# Reshaping a minibinder against a 2Fe-2S protein

The target was the 2Fe-2S iron-sulfur cluster-binding protein from Streptomyces violascens.

Target sequence: MKVAAPQGGELGFEVECRRSGHTLQVGPEESIVEALEDAGIPIERSCREGVCGTCGTAVLDGTPDHGDTVFTADERDAGDAMMPCVSRCSSGRLVLDV

Starting binder sequence: PPTVELTARVRQFRDGRLVADETTTVTAPERPLTERDLRLLRARAQARLYLAGLLPFEPGARYDFEVEQDGRRYTLRVQ

Structure prediction before any mutation:
Amino acid sequence: MKVAAPQGGELGFEVECRRSGHTLQVGPEESIVEALEDAGIPIERSCREGVCGTCGTAVLDGTPDHGDTVFTADERDAGDAMMPCVSRCSSGRLVLDV
Amino acid sequence: PPTVELTARVRQFRDGRLVADETTTVTAPERPLTERDLRLLRARAQARLYLAGLLPFEPGARYDFEVEQDGRRYTLRVQ
């Protein structure tokens, strides 16, 4: 007998990786960096706490939901870069230069 | 894509006072730099300086960031 009902959960968001050609679904229980690593897409990082800036990534489309402490307010308002180790998406879809 | 190593200068201000003035290297695309490039380069420069103990995290700080490539000076001032 199969249990057909999926666990209730927050829908994630989509990340299109423009350089590598992957499209990923990032769930609520994982970071963008973890999804990229799981897909074998290289990304630099040093911390996972959004305090060092190593994972900084260009945003080509979509609206990031910033969780870092490295960018200033001016830089977050520009919305053309993000820290995928701690930041998410408020537009349902991001396009990243990875 | 080709890259070049540039010297970056990061100056940090708190309450209008210069509290850090540091240099490091960053790897940049070998093409004219955009404002997005500068934001990413500043973050990477800050990461190197932070990990070296030279540029502490400071919420609300204002930054002047500068790089030079092929004789052209790029500046970014952010808060």

All structures and binding effects described here were computed, and only experiments could confirm them.

## The binder's helix and its surroundings

Round 1 combined R39K, Y50P and L51H, which were predicted to destabilize the complex. K39 kept the salt bridge to target D80, but P50 lost the tyrosine's contact with target V51, and neither residue at binder position 51 engaged steadily. Proline cannot donate a backbone hydrogen bond, so it may also have disturbed the helix. The starting design remained the current lead.

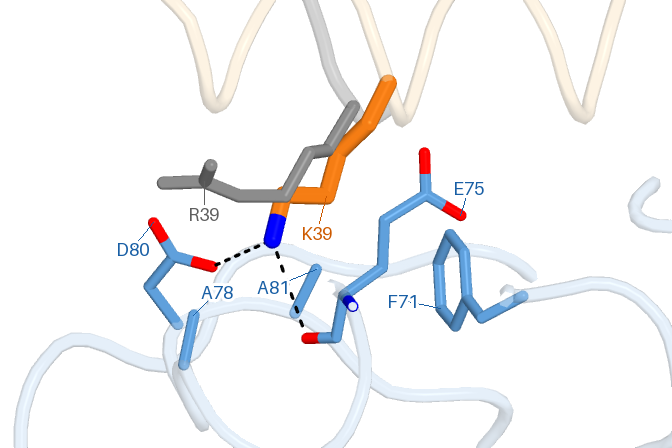
R39K near target F71, E75, A78 and D80, with the old side chain gray, the new one orange and target residues blue. Each close-up shows one of several predicted models, with close polar atoms joined by dashes; the text goes by what most predictions agree on, which may be fewer bonds.

In round 2, P1G, V26I and Q46H were predicted to stabilize the complex, and all were carried forward. None of the new residues touched the target consistently, and H46 gave up the glutamine's contact with target V70. Binder A43 now reached V70 instead, and binder F57 reached target V51, suggesting an indirect benefit.

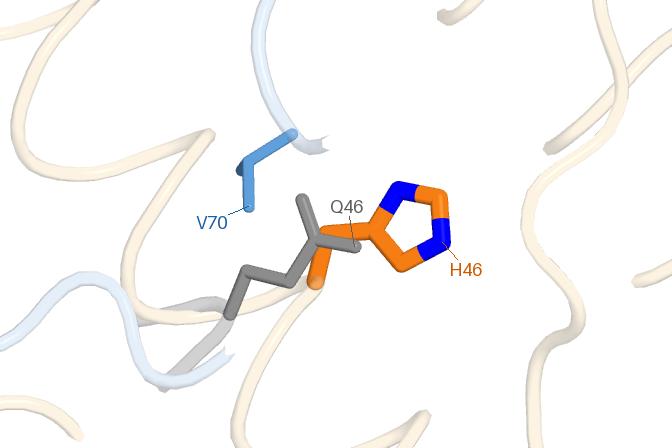
Q46H beside target V70.

Round 3 brought T24S, L51Q and E68A, with a predicted stabilization that made this the current lead. The binder's strand positions 24 and 68 had no lasting target contact, while Q51 only grazed target C52, against which the leucine had rested. The contacts did not explain the gain.

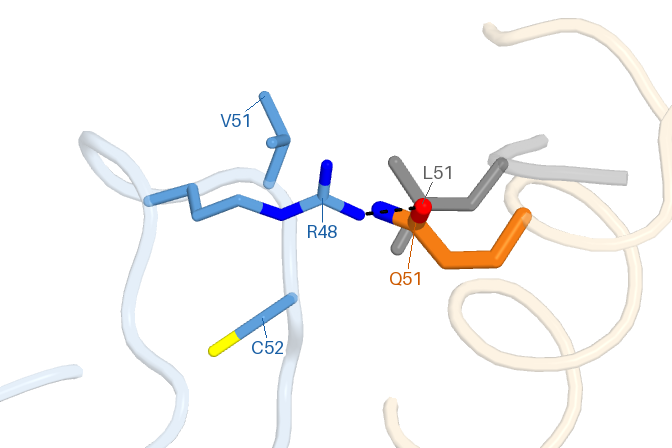
L51Q near target R48, V51 and C52.

D37R, R39K and H46P, in round 4, were predicted to destabilize the complex severely. No reliable binding arrangement emerged, so new contacts could not be read. Of the replaced residues, only R39 had engaged the target, at E75, A78 and D80, although a proline within the helix was also a plausible cause.

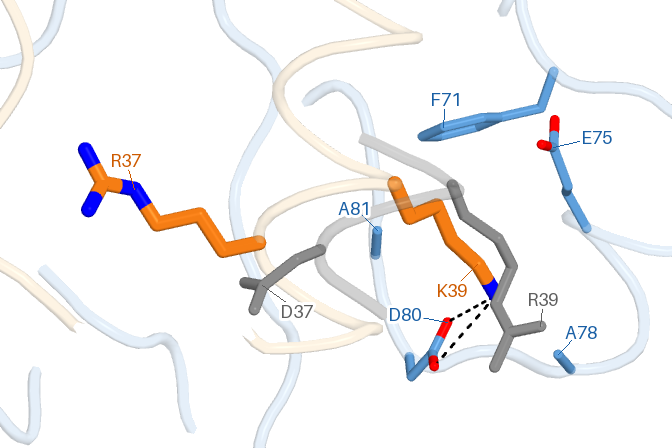
R39K and D37R, with target F71, E75, A78 and D80.

## The helix flanks and neighboring strands

Round 5 paired R36I with V78F, and the prediction was a much less stable complex. I36 still lay against target A58 and D80, but F78 kept only target T72, losing D74 and E75. The binder shifted, and its L40 left target A58. Either the lost charge near D80 or the bulkier strand residue could have been responsible.

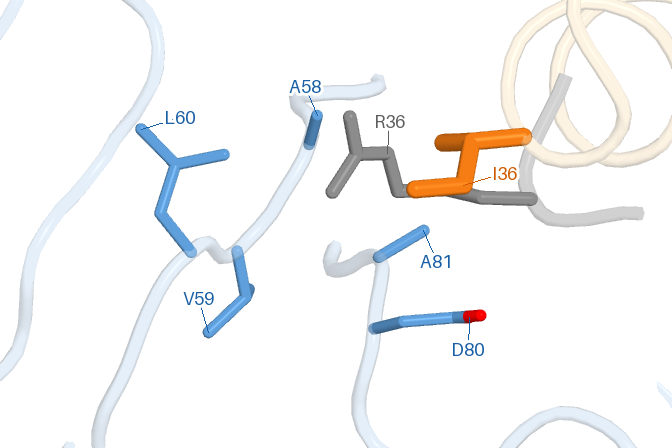
R36I among target A58, V59, L60 and D80.

For round 6, H46P and Q51H were predicted to be strongly destabilizing. Binder position 46 lacked a steady partner before and after, and position 51 merely traded a glancing contact with target C52 for one with S46. With so little direct contact at stake, helix distortion by proline seemed the likelier explanation.

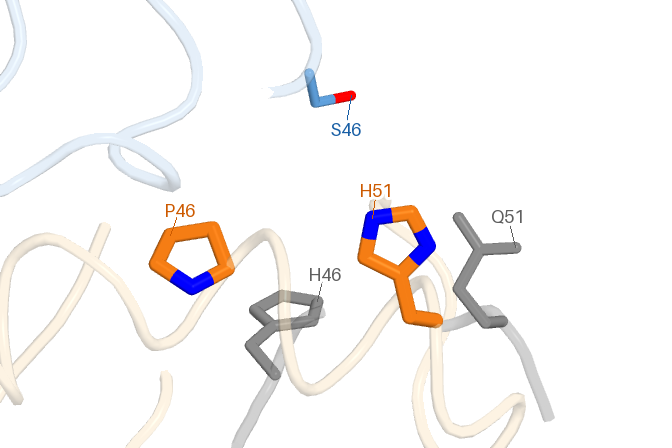
Q51H and H46P with target S46, the old binder overlaid on the new pose.

Round 7 introduced T7P and L76M, which were predicted to stabilize the complex and joined the current lead. Neither new residue held a target contact, and the old leucine had only brushed target E75. However, binder H46 now nestled against target C52 and V70 and hydrogen-bonded to the C52 backbone, while binder Y63 and V78 released target T72. The strand substitutions may have helped the helix settle.

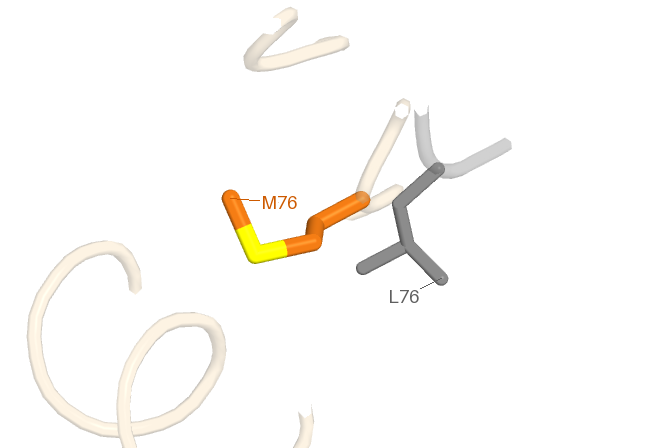
L76M, with the old binder overlaid on the new pose and no target residue close enough to draw.

## Facing the target's C52 loop

In round 8, R36V, H46W and A47I were predicted to destabilize the complex greatly. Each removed a hydrogen bond to the target backbone: R36's to V59, and those of H46 and A47 to C52. The larger I47 also left the alanine's place against target G53 and T54, and the binder moved. Hydrophobic bulk apparently could not replace that close fit.

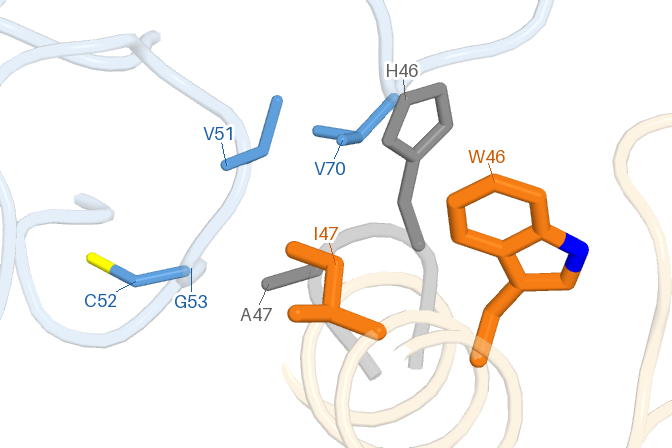
A47I and H46W near target V51, C52, G53 and V70, the old binder overlaid on the new pose.

A large predicted destabilization followed round 9's A47L and Q51H.

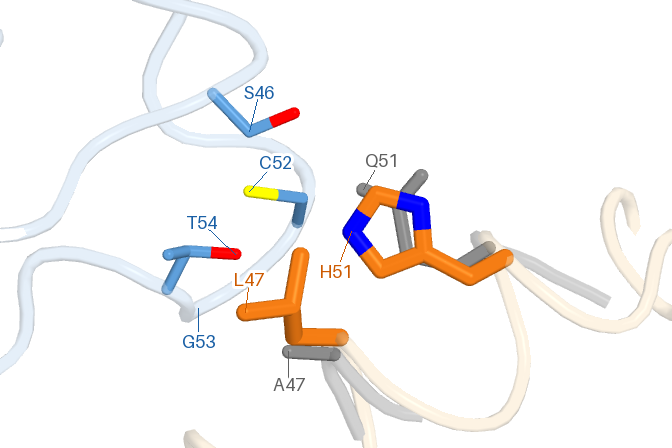
A47L and Q51H near target S46, C52, G53 and T54, the variant overlaid on the earlier pose.

Round 10 tried R39Y, H46F and A47K, together predicted to leave the complex far less stable. The binder sat differently altogether: Y39 met target T54, F46 skimmed target R19, L60 and D97, and K47 took over the salt bridge to target D80. That new bridge evidently did not compensate for losing the original contacts.

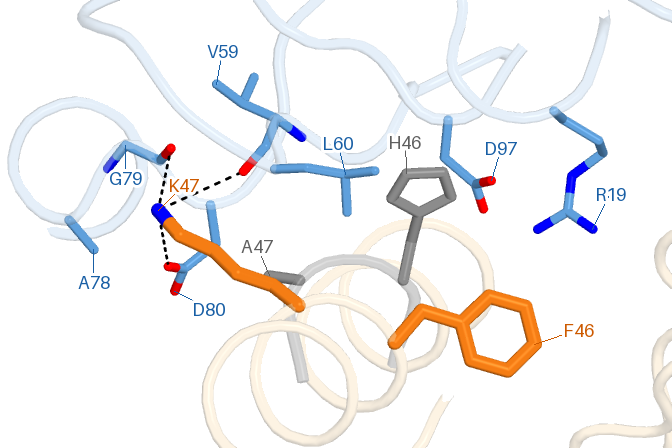
A47K and H46F with target R19, V59, L60, G79 and D80, the old binder overlaid on the new pose.

With R36V, H46Y and A47L, round 11 was predicted to destabilize the complex sharply. V36 still touched target A58 and D80, Y46 touched target V70, and L47 touched target C52. As in round 8, however, the hydrogen bonds to the target's V59 and C52 backbone vanished, again suggesting that packing alone was insufficient.

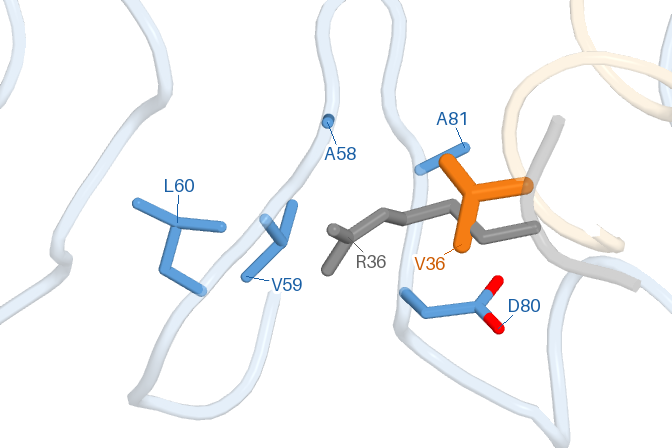
R36V beside target A58, V59, L60 and D80.

## Along the helix's binding face

Round 12's R36Y, L40I and Q51G were predicted to be heavily destabilizing, and the binder could not be placed reliably. L40 had lain across target G56, T57, A58 and A81, with R36 anchored nearby. Isoleucine's different branching, the missing arginine or glycine's tendency to loosen helices could each have contributed.

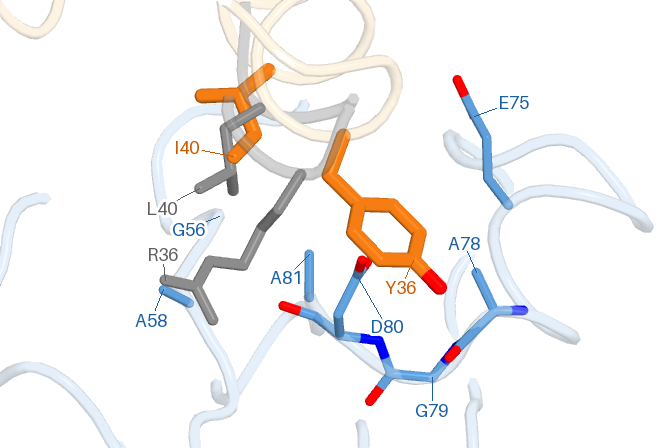
R36Y and L40I near target G56, A58, D80 and A81, the variant overlaid on the earlier pose.

H46P and Y50R came in round 13, and the complex was predicted to lose much of its stability. Neither new residue kept hold of the target, whereas H46 and Y50 had together covered its V51, C52 and V70. Binder A47 also lost its backbone bond to target C52, consistent with proline disrupting that turn of helix.

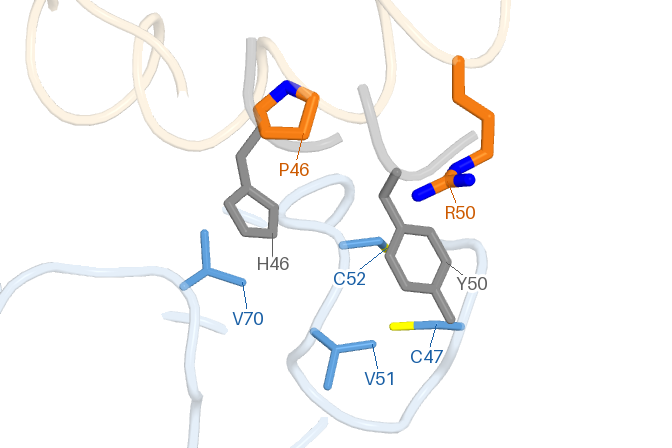
H46P and Y50R near target C47, V51, C52 and V70.

Round 14 made H46M, Y50H and Q51H, predicted to destabilize the complex severely. No dependable bound structure resulted. Methionine lacks the hydrogen-bonding ring that H46 had presented to target C52, and H50 offered less surface than tyrosine for target V51, though their effects could not be separated.

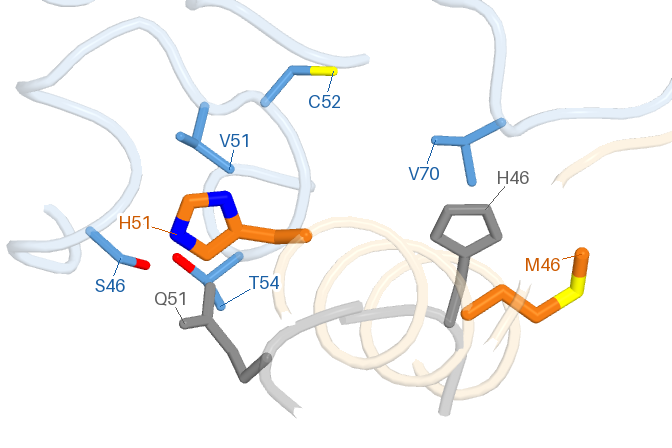
H46M and Q51H with target S46, V51, C52, T54 and V70.

In round 15, G1E and L40F gave a steep predicted drop in the complex's stability. F40 touched the same target residues as the leucine, E1 lost a faint contact with target R19, and binder R39 stopped packing against target D80. The ring may have crowded its neighbors, but the contacts hardly accounted for so large an effect.

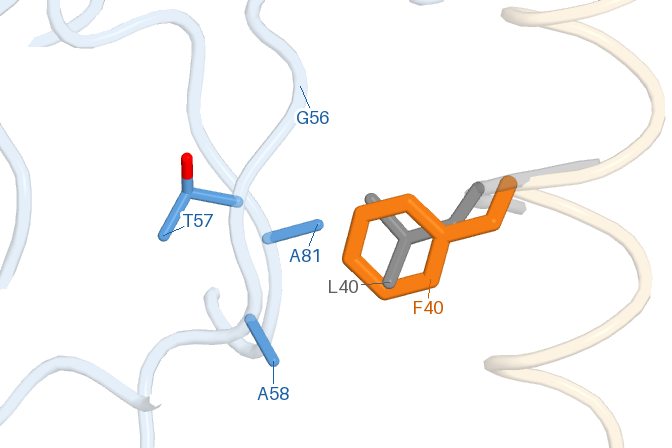
L40F against target G56, T57, A58 and A81.

Round 16 combined G1S and R42E, which were predicted to destabilize the complex greatly, leaving no trustworthy pose. G1 had only grazed target R19, whereas R42 had formed a salt bridge with target E75 and a hydrogen bond to the target's V70 backbone. Repulsion between E42 and E75 was therefore the likelier cause.

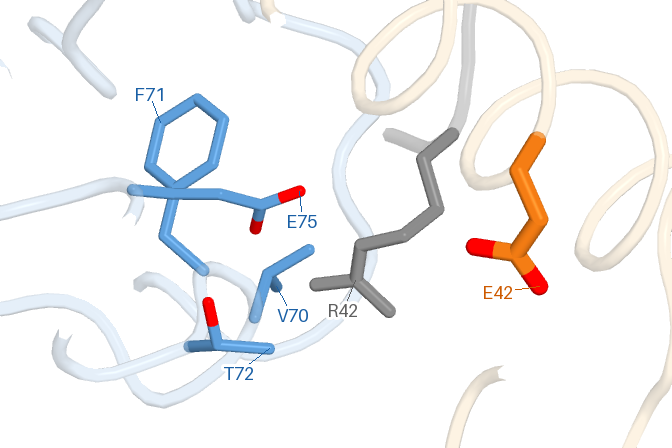
R42E near target V70, F71, T72 and E75, the variant overlaid on the earlier pose.

## The whole interface

The best design came from round 7, carrying P1G, T7P, T24S, V26I, Q46H, L51Q, E68A and L76M. Its complex was predicted to be far more stable than the starting one, with a confidently modelled interface.

Final binder sequence: GPTVELPARVRQFRDGRLVADETSTITAPERPLTERDLRLLRARAHARLYQAGLLPFEPGARYDFEVAQDGRRYTMRVQ

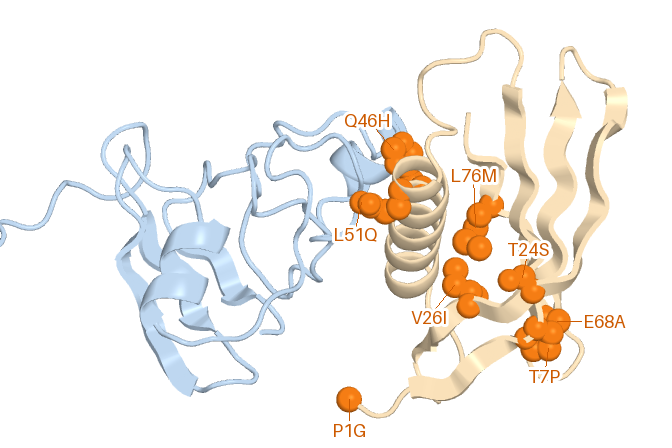
The final complex, with the target pale blue, the binder pale orange and side chains that differ from the start as orange spheres.

The predictions favored a binder whose intact helix carried the interface. Arginines suited the target's acidic patch: R36 lay against D80 and bonded to the V59 backbone, R39 paired with D80, and R42 paired with E75. Among them, the binder's medium-sized hydrophobic L40 covered target G56 through A58 and A81, while its small A43 met target F71.

At the target's C52 loop, the favored binder residues were a hydrogen-bonding histidine at 46, an alanine at 47 small enough to let the backbones meet, and a tyrosine at 50 against target V51 and C52.

The predictions argued against proline in this helix, larger residues at 47, isoleucine or phenylalanine at 40, and replacing the interface arginines, including charge reversal at 42. Because substitutions always came in groups, these preferences for single positions remain inferences.